A surface that sets methionines and leucines beside an aspartate and an exposed loop backbone poses a double problem: a binder must cover the nonpolar groups while satisfying the polar ones it takes from water. Here that surface belongs to a CpXC domain-containing protein from Paenibacillus, and the binder is an antibody Fv. All structures and binding effects are computed and would need experimental confirmation.

Target: MANAYKVRATCGSPSCAYAHPHDIIRAVNYESSYAMALMLNDIPSYMSCPSCGNDLHFYPFALIEELGT

Starting design: VH: EVQLVESGPGLVQPSQSLSITCTVSGFSLTDYAVHWVRQSPGKGLEWLGVIFSAGPTNYNAAFISRLSITKDNSKSQVFFKMNSLQPNDTAVYYCDRLISRRSTDSYWGQGTLVTVSA VL: DVLMTQSPLSLPVSLGDQASISCRSSQTFDDEDLLYNLEWYLQKPGQSPKLLIYKVSNRHYGVPDRFSGSGSGTDFTLKISRVEAEDLGVYYCFQQLLFKFTFGGGTKLEIK

Numbering is sequential along each chain. Binder residues are marked heavy or light, and unmarked residues are the target's. Each round mutates the parent, the best design so far.

## Round 1: Heavy R101D, light L34P and Q96D

Heavy R101 hydrogen-bonds to N41, I43 and L56; light L34 touches H20, Y46, M47 and L56; light Q96 meets I43. On this prediction, the mutations would make binding far weaker. No reliable pose emerges to explain why, though two new carboxylates may be costly at this interface.

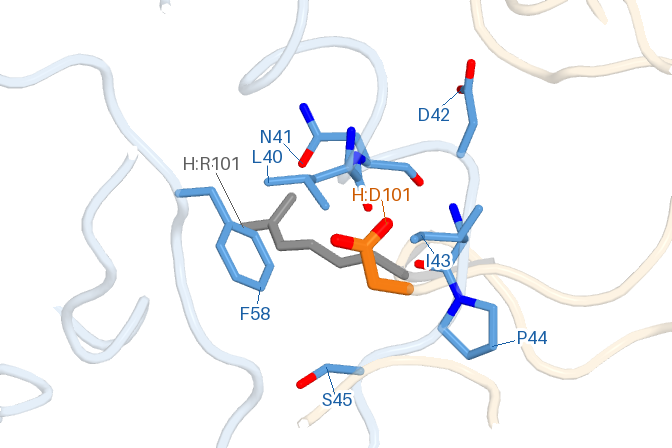
Heavy R101D, laid onto the parent's pose near target N41, D42 and I43, with the old side chain gray, the new orange and the target blue. Here and below, any dashes link polar atoms that lie close in one sampled model; a bond that most other predictions lack is treated as absent in the text.

## Round 2: Heavy S53T and R101K, light D33G

Heavy S53 hydrogen-bonds to D42, heavy R101 holds N41, I43 and L56, and light D33 grazes Y46. The modelled interaction roughly keeps the strength of the parent, which stays. Threonine retains the D42 bonds, lysine bonds to S45 and L56, and glycine pairs with the Y46 backbone. These gains may offset the lost bonds to N41 and I43.

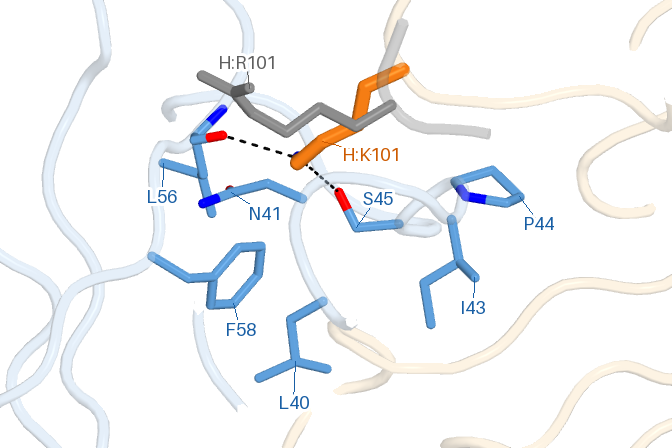
Heavy R101K with target N41, S45, L56 and F58.

## Round 3: Heavy S100D, light D33E

Heavy S100 rests against D42 and I43, while light D33 skims Y46. Predicted binding is preserved, and the parent stands. Both replacements keep the old contacts, suggesting tolerance in this setting.

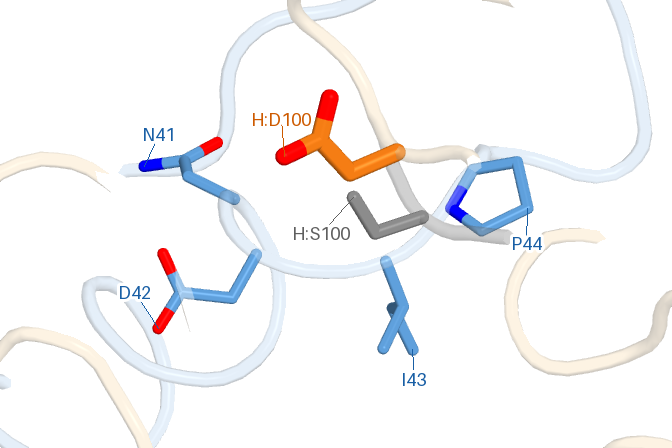
Heavy S100D with target D42 and I43.

## Round 4: Light D33N, L34P and L35A

Light D33 and L34 lie by Y46, the leucine also touching H20, M47 and L56, while light L35 covers I24, L40 and F58. The computed verdict on binding is favorable, and the variant becomes the parent.

Proline keeps its predecessor's contacts and takes over I24 and F58 as alanine withdraws. Asparagine bonds to the I24 backbone, and light E32 gains bonds to H20 and H22. A stiffer, less bulky loop may seat better, but no single mutation can be credited.

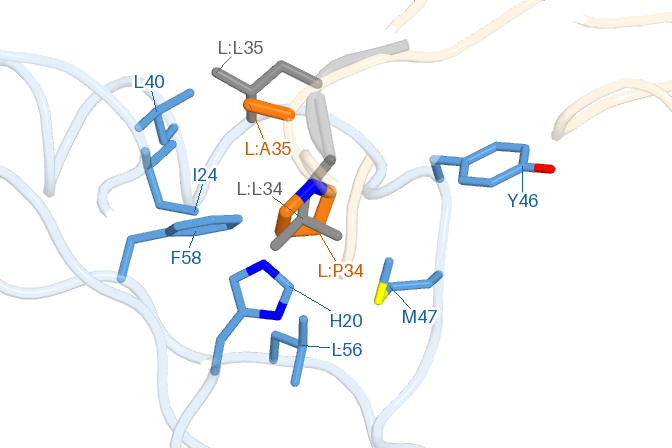
Light L34P and L35A with target H20, I24, Y46 and F58.

## Round 5: Heavy R101K and R102G, light F101Y

Heavy R101 bonds to N41 and I43, heavy R102 brushes N41, and light F101 leans on I43. Predicted affinity is lower than the parent's. Lysine keeps N41 and reaches D55 and L56 but loses the I43 backbone bond, and tyrosine scarcely meets I43. A looser hold on that residue may be responsible.

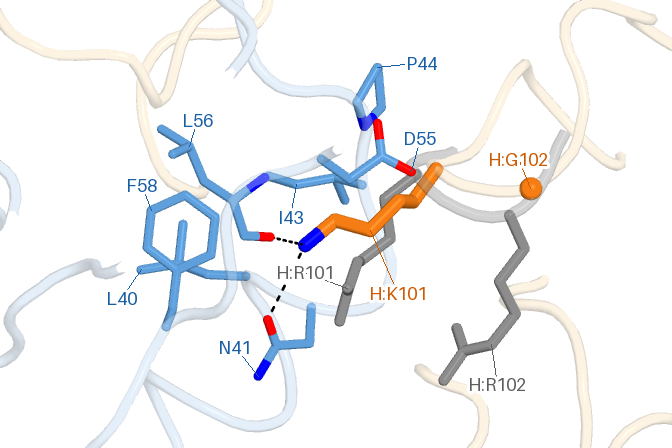
Heavy R101K and R102G with target N41, I43, D55 and L56.

## Round 6: Heavy S100D, light Q96H

Both original residues touch I43, and heavy S100 also meets D42. On this prediction, the pair would weaken binding. Aspartate keeps serine's contacts and histidine shifts to P44, while heavy R101 loses its bond to N41 and light E32 its bonds to H20 and H22. Round 3 tolerates the aspartate, so suspicion falls on histidine, although the parent differs.

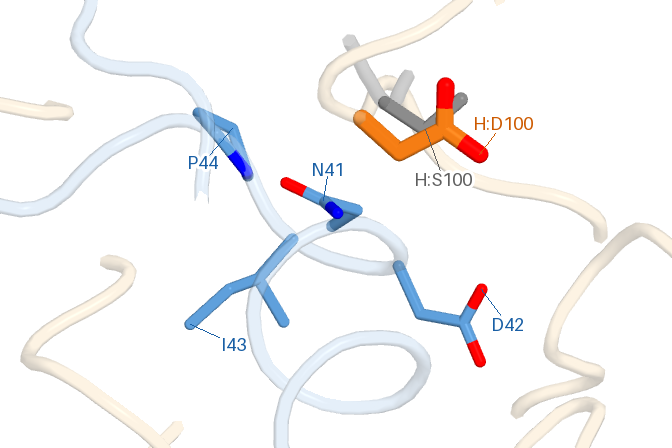
Heavy S100D near target D42 and I43, with the parent laid onto the new pose.

## Round 7: Light F99Y

Light F99 sits on the nonpolar patch of M36, M39 and L40. The computed interaction stays about as strong, and the mutation is not kept. Tyrosine covers the same residues and adds I25, so its hydroxyl appears tolerated without clear benefit.

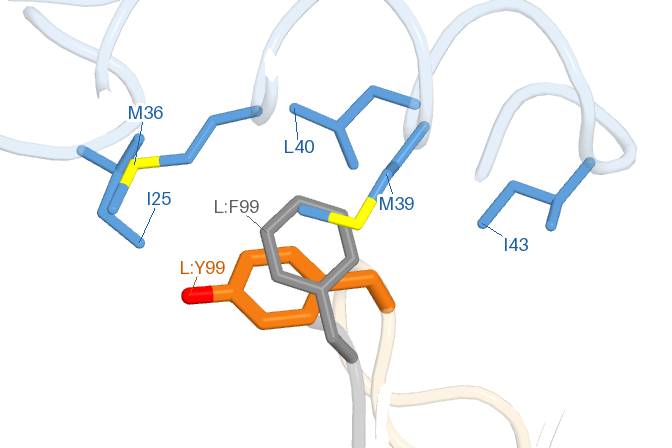
Light F99Y with target I25, M36, M39 and L40.

## Round 8: Heavy F52Y and R102S, light E32H

Heavy F52 lies against M39 and D42, heavy R102 grazes N41, and light E32 bonds to H20 and H22. Predicted binding is severely impaired. The complex cannot be placed with confidence, so contacts do not identify the cause.

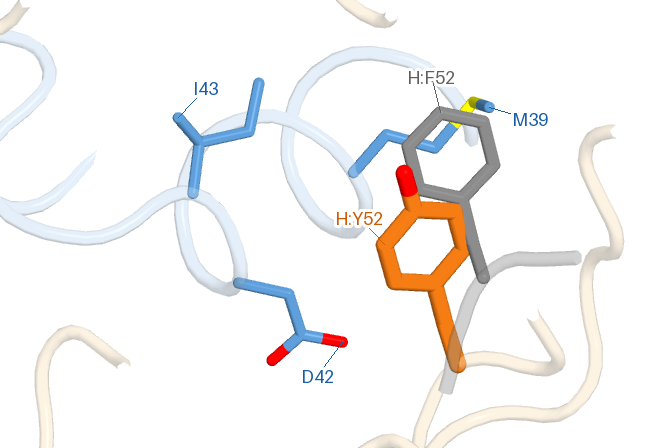
Heavy F52Y with target M39, D42 and I43.

## Round 9: Heavy F52Q, light E32H

Heavy F52 covers M39 and D42, and light E32 engages H20 and H22. For this pair, the modelled verdict is unfavorable. Glutamine keeps only M39, histidine keeps only H22, and heavy S53 loses its bonds to D42. The phenyl ring may help position its loop, though the two effects are not separated.

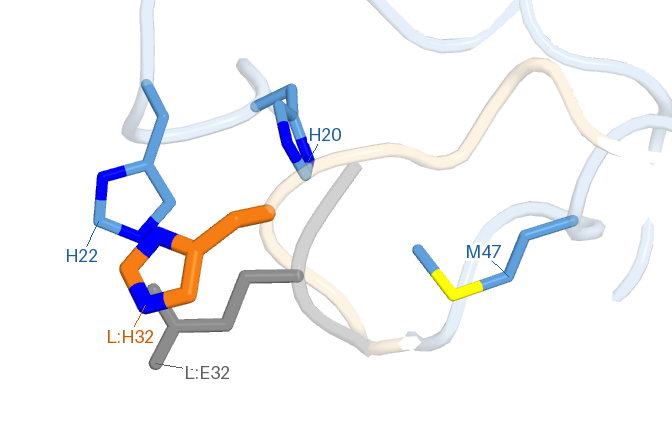
Light E32H with target H20, H22 and M47.

## Round 10: Heavy F52K, light E39I and L98F

Heavy F52 contacts M39 and D42, light E39 just reaches P44, and light L98 touches I25. Expected affinity is far lower than the parent's. No dependable pose results; a charge against methionine or crowding by the new ring remains conjecture.

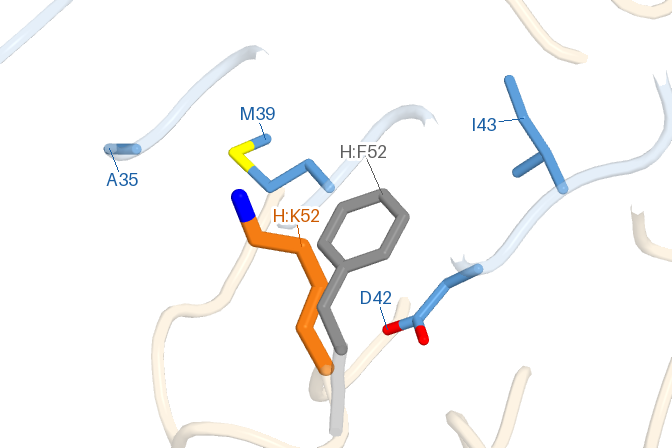
Heavy F52K, laid onto the parent's pose near target M39 and D42.

## Round 11: Light F99L

The ring of light F99 rests on M36, M39 and L40. On this prediction, leucine would make binding stronger, and it enters the parent. It keeps M39 and L40, while heavy F52 gains I43 and heavy R101 gains a bond to the L40 backbone, losing one to N41. The smaller side chain may let neighboring loops settle against the helix.

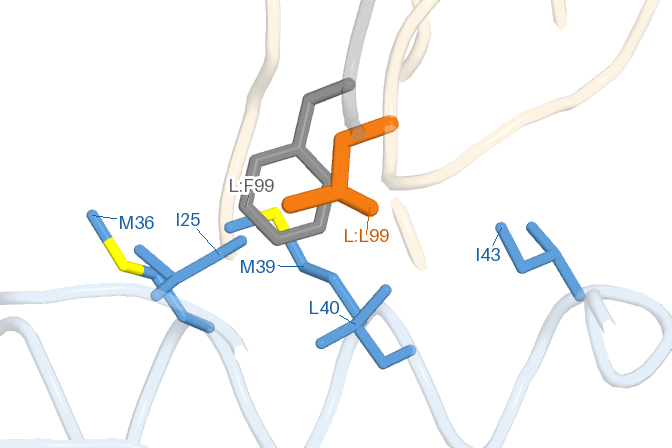
Light F99L with target M36, M39 and L40.

## Round 12: Light N58K

Light N58 has no persistent contact with the target. The variant's modelled interaction about matches that of the parent, which is retained. Lysine also finds no partner, probably because it lies too far away.

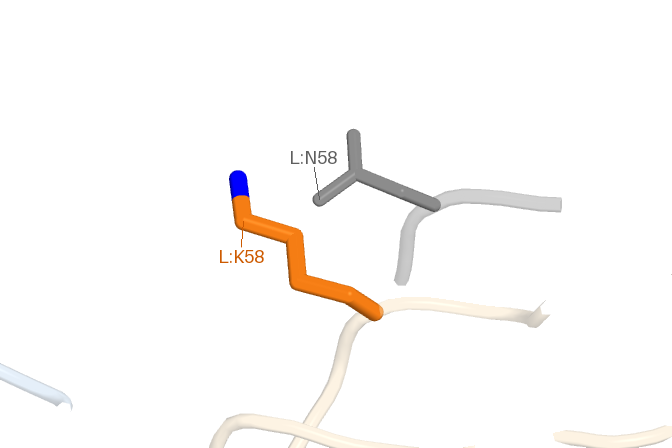
Light N58K, with no target residue near enough to draw.

## Round 13: Heavy R101S

Heavy R101 now bonds to the backbone of L40, N41, D42, I43 and L56. Computed binding under this mutation is greatly impaired. Serine bonds to N41 and I43 and touches D55, but the other bonds vanish. It presumably lacks the reach and multiple donors that let arginine serve several carbonyls at once.

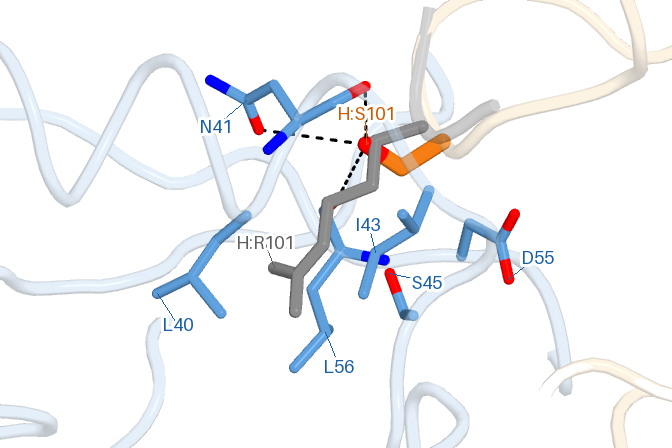
Heavy R101S near target N41, I43, D55 and L56, with the parent laid onto the new pose.

## Round 14: Heavy F52L and S53D

Heavy F52 spans M39, D42 and I43, while heavy S53 hydrogen-bonds to D42. The predicted verdict is strongly unfavorable. Leucine touches only L38 and M39, and aspartate makes no lasting contact. Repulsion from D42 plausibly compounds the loss of the ring.

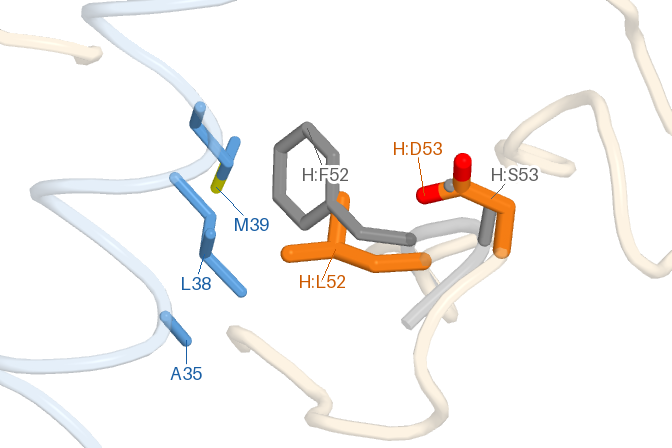
Heavy F52L and S53D near target A35, L38 and M39, with the parent laid onto the new pose.

## Round 15: Heavy A33S, light D30E

Heavy A33 only brushes D42, and light D30 has no stable target contact. Predicted affinity is higher than the parent's, and both mutations are carried forward. Serine hydrogen-bonds to D42, glutamate remains unengaged, and light D31 gains a bond to Y46. Pairing a hydroxyl with the carboxylate is the simplest explanation, though an indirect effect of glutamate is possible.

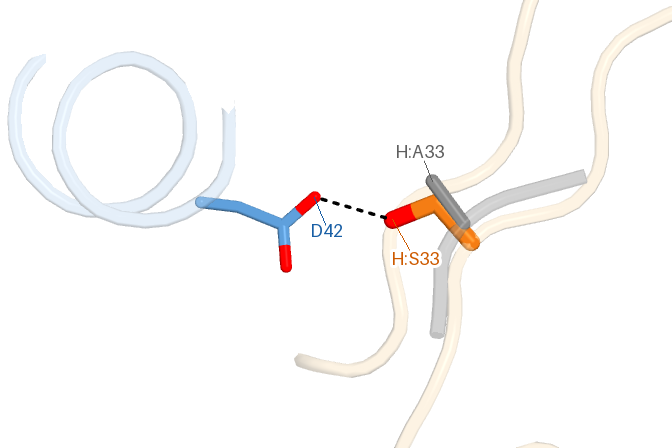
Heavy A33S with target D42.

## Round 16: Light P34T

Light P34 now makes only glancing contact with Y46 and M47. On this prediction, threonine would make binding weaker. It grazes Y46 alone, and light D31 loses its bond to that tyrosine. Proline therefore seems to contribute by shaping the loop.

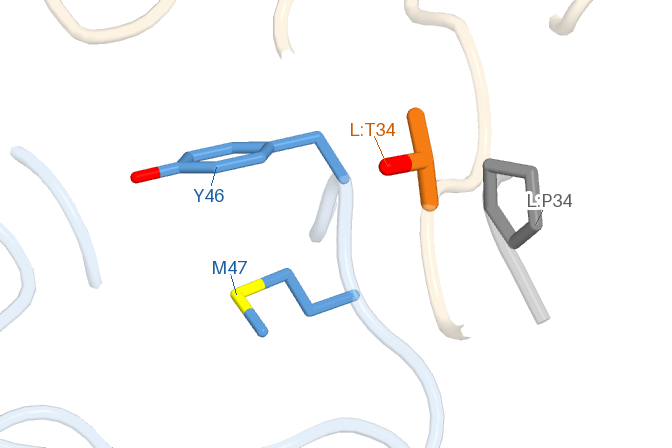
Light P34T with target Y46 and M47.

## What the site asks of a binder

The best design comes from round 15 and is predicted to bind far better than the start. It carries heavy A33S with light D30E, D33N, L34P, L35A and F99L.

Final design: VH: EVQLVESGPGLVQPSQSLSITCTVSGFSLTDYSVHWVRQSPGKGLEWLGVIFSAGPTNYNAAFISRLSITKDNSKSQVFFKMNSLQPNDTAVYYCDRLISRRSTDSYWGQGTLVTVSA VL: DVLMTQSPLSLPVSLGDQASISCRSSQTFEDENPAYNLEWYLQKPGQSPKLLIYKVSNRHYGVPDRFSGSGSGTDFTLKISRVEAEDLGVYYCFQQLLLKFTFGGGTKLEIK

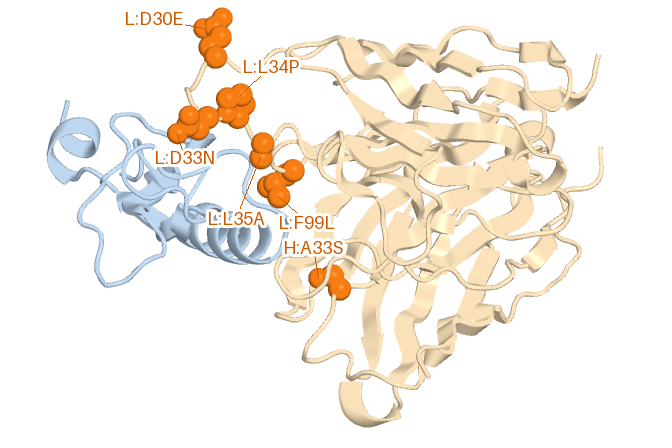
The final complex, with the target pale blue, the binder pale orange and the changed side chains as orange spheres.

The predictions favor arginine at heavy 101, where a long side chain rich in donors meets the target backbone around L40 to I43 and at L56. Around D42 they favor small hydroxyl residues, serine at heavy 33 and serine or threonine at heavy 53, beside a phenylalanine at heavy 52 that covers M39 and I43. The patch at M39 and L40 prefers leucine to an aromatic ring at light 99, while light F101 covers I43. Along Y46 to P50, the favored light-chain loop has proline at 34, with light N33 and A35 pairing backbone to backbone with the target.

The predictions argue most directly against serine at heavy 101 and threonine at light 34. With less certainty, because the mutations come in groups, they also discourage replacing heavy F52 or light Q96 and placing aspartate at heavy 53 or 101.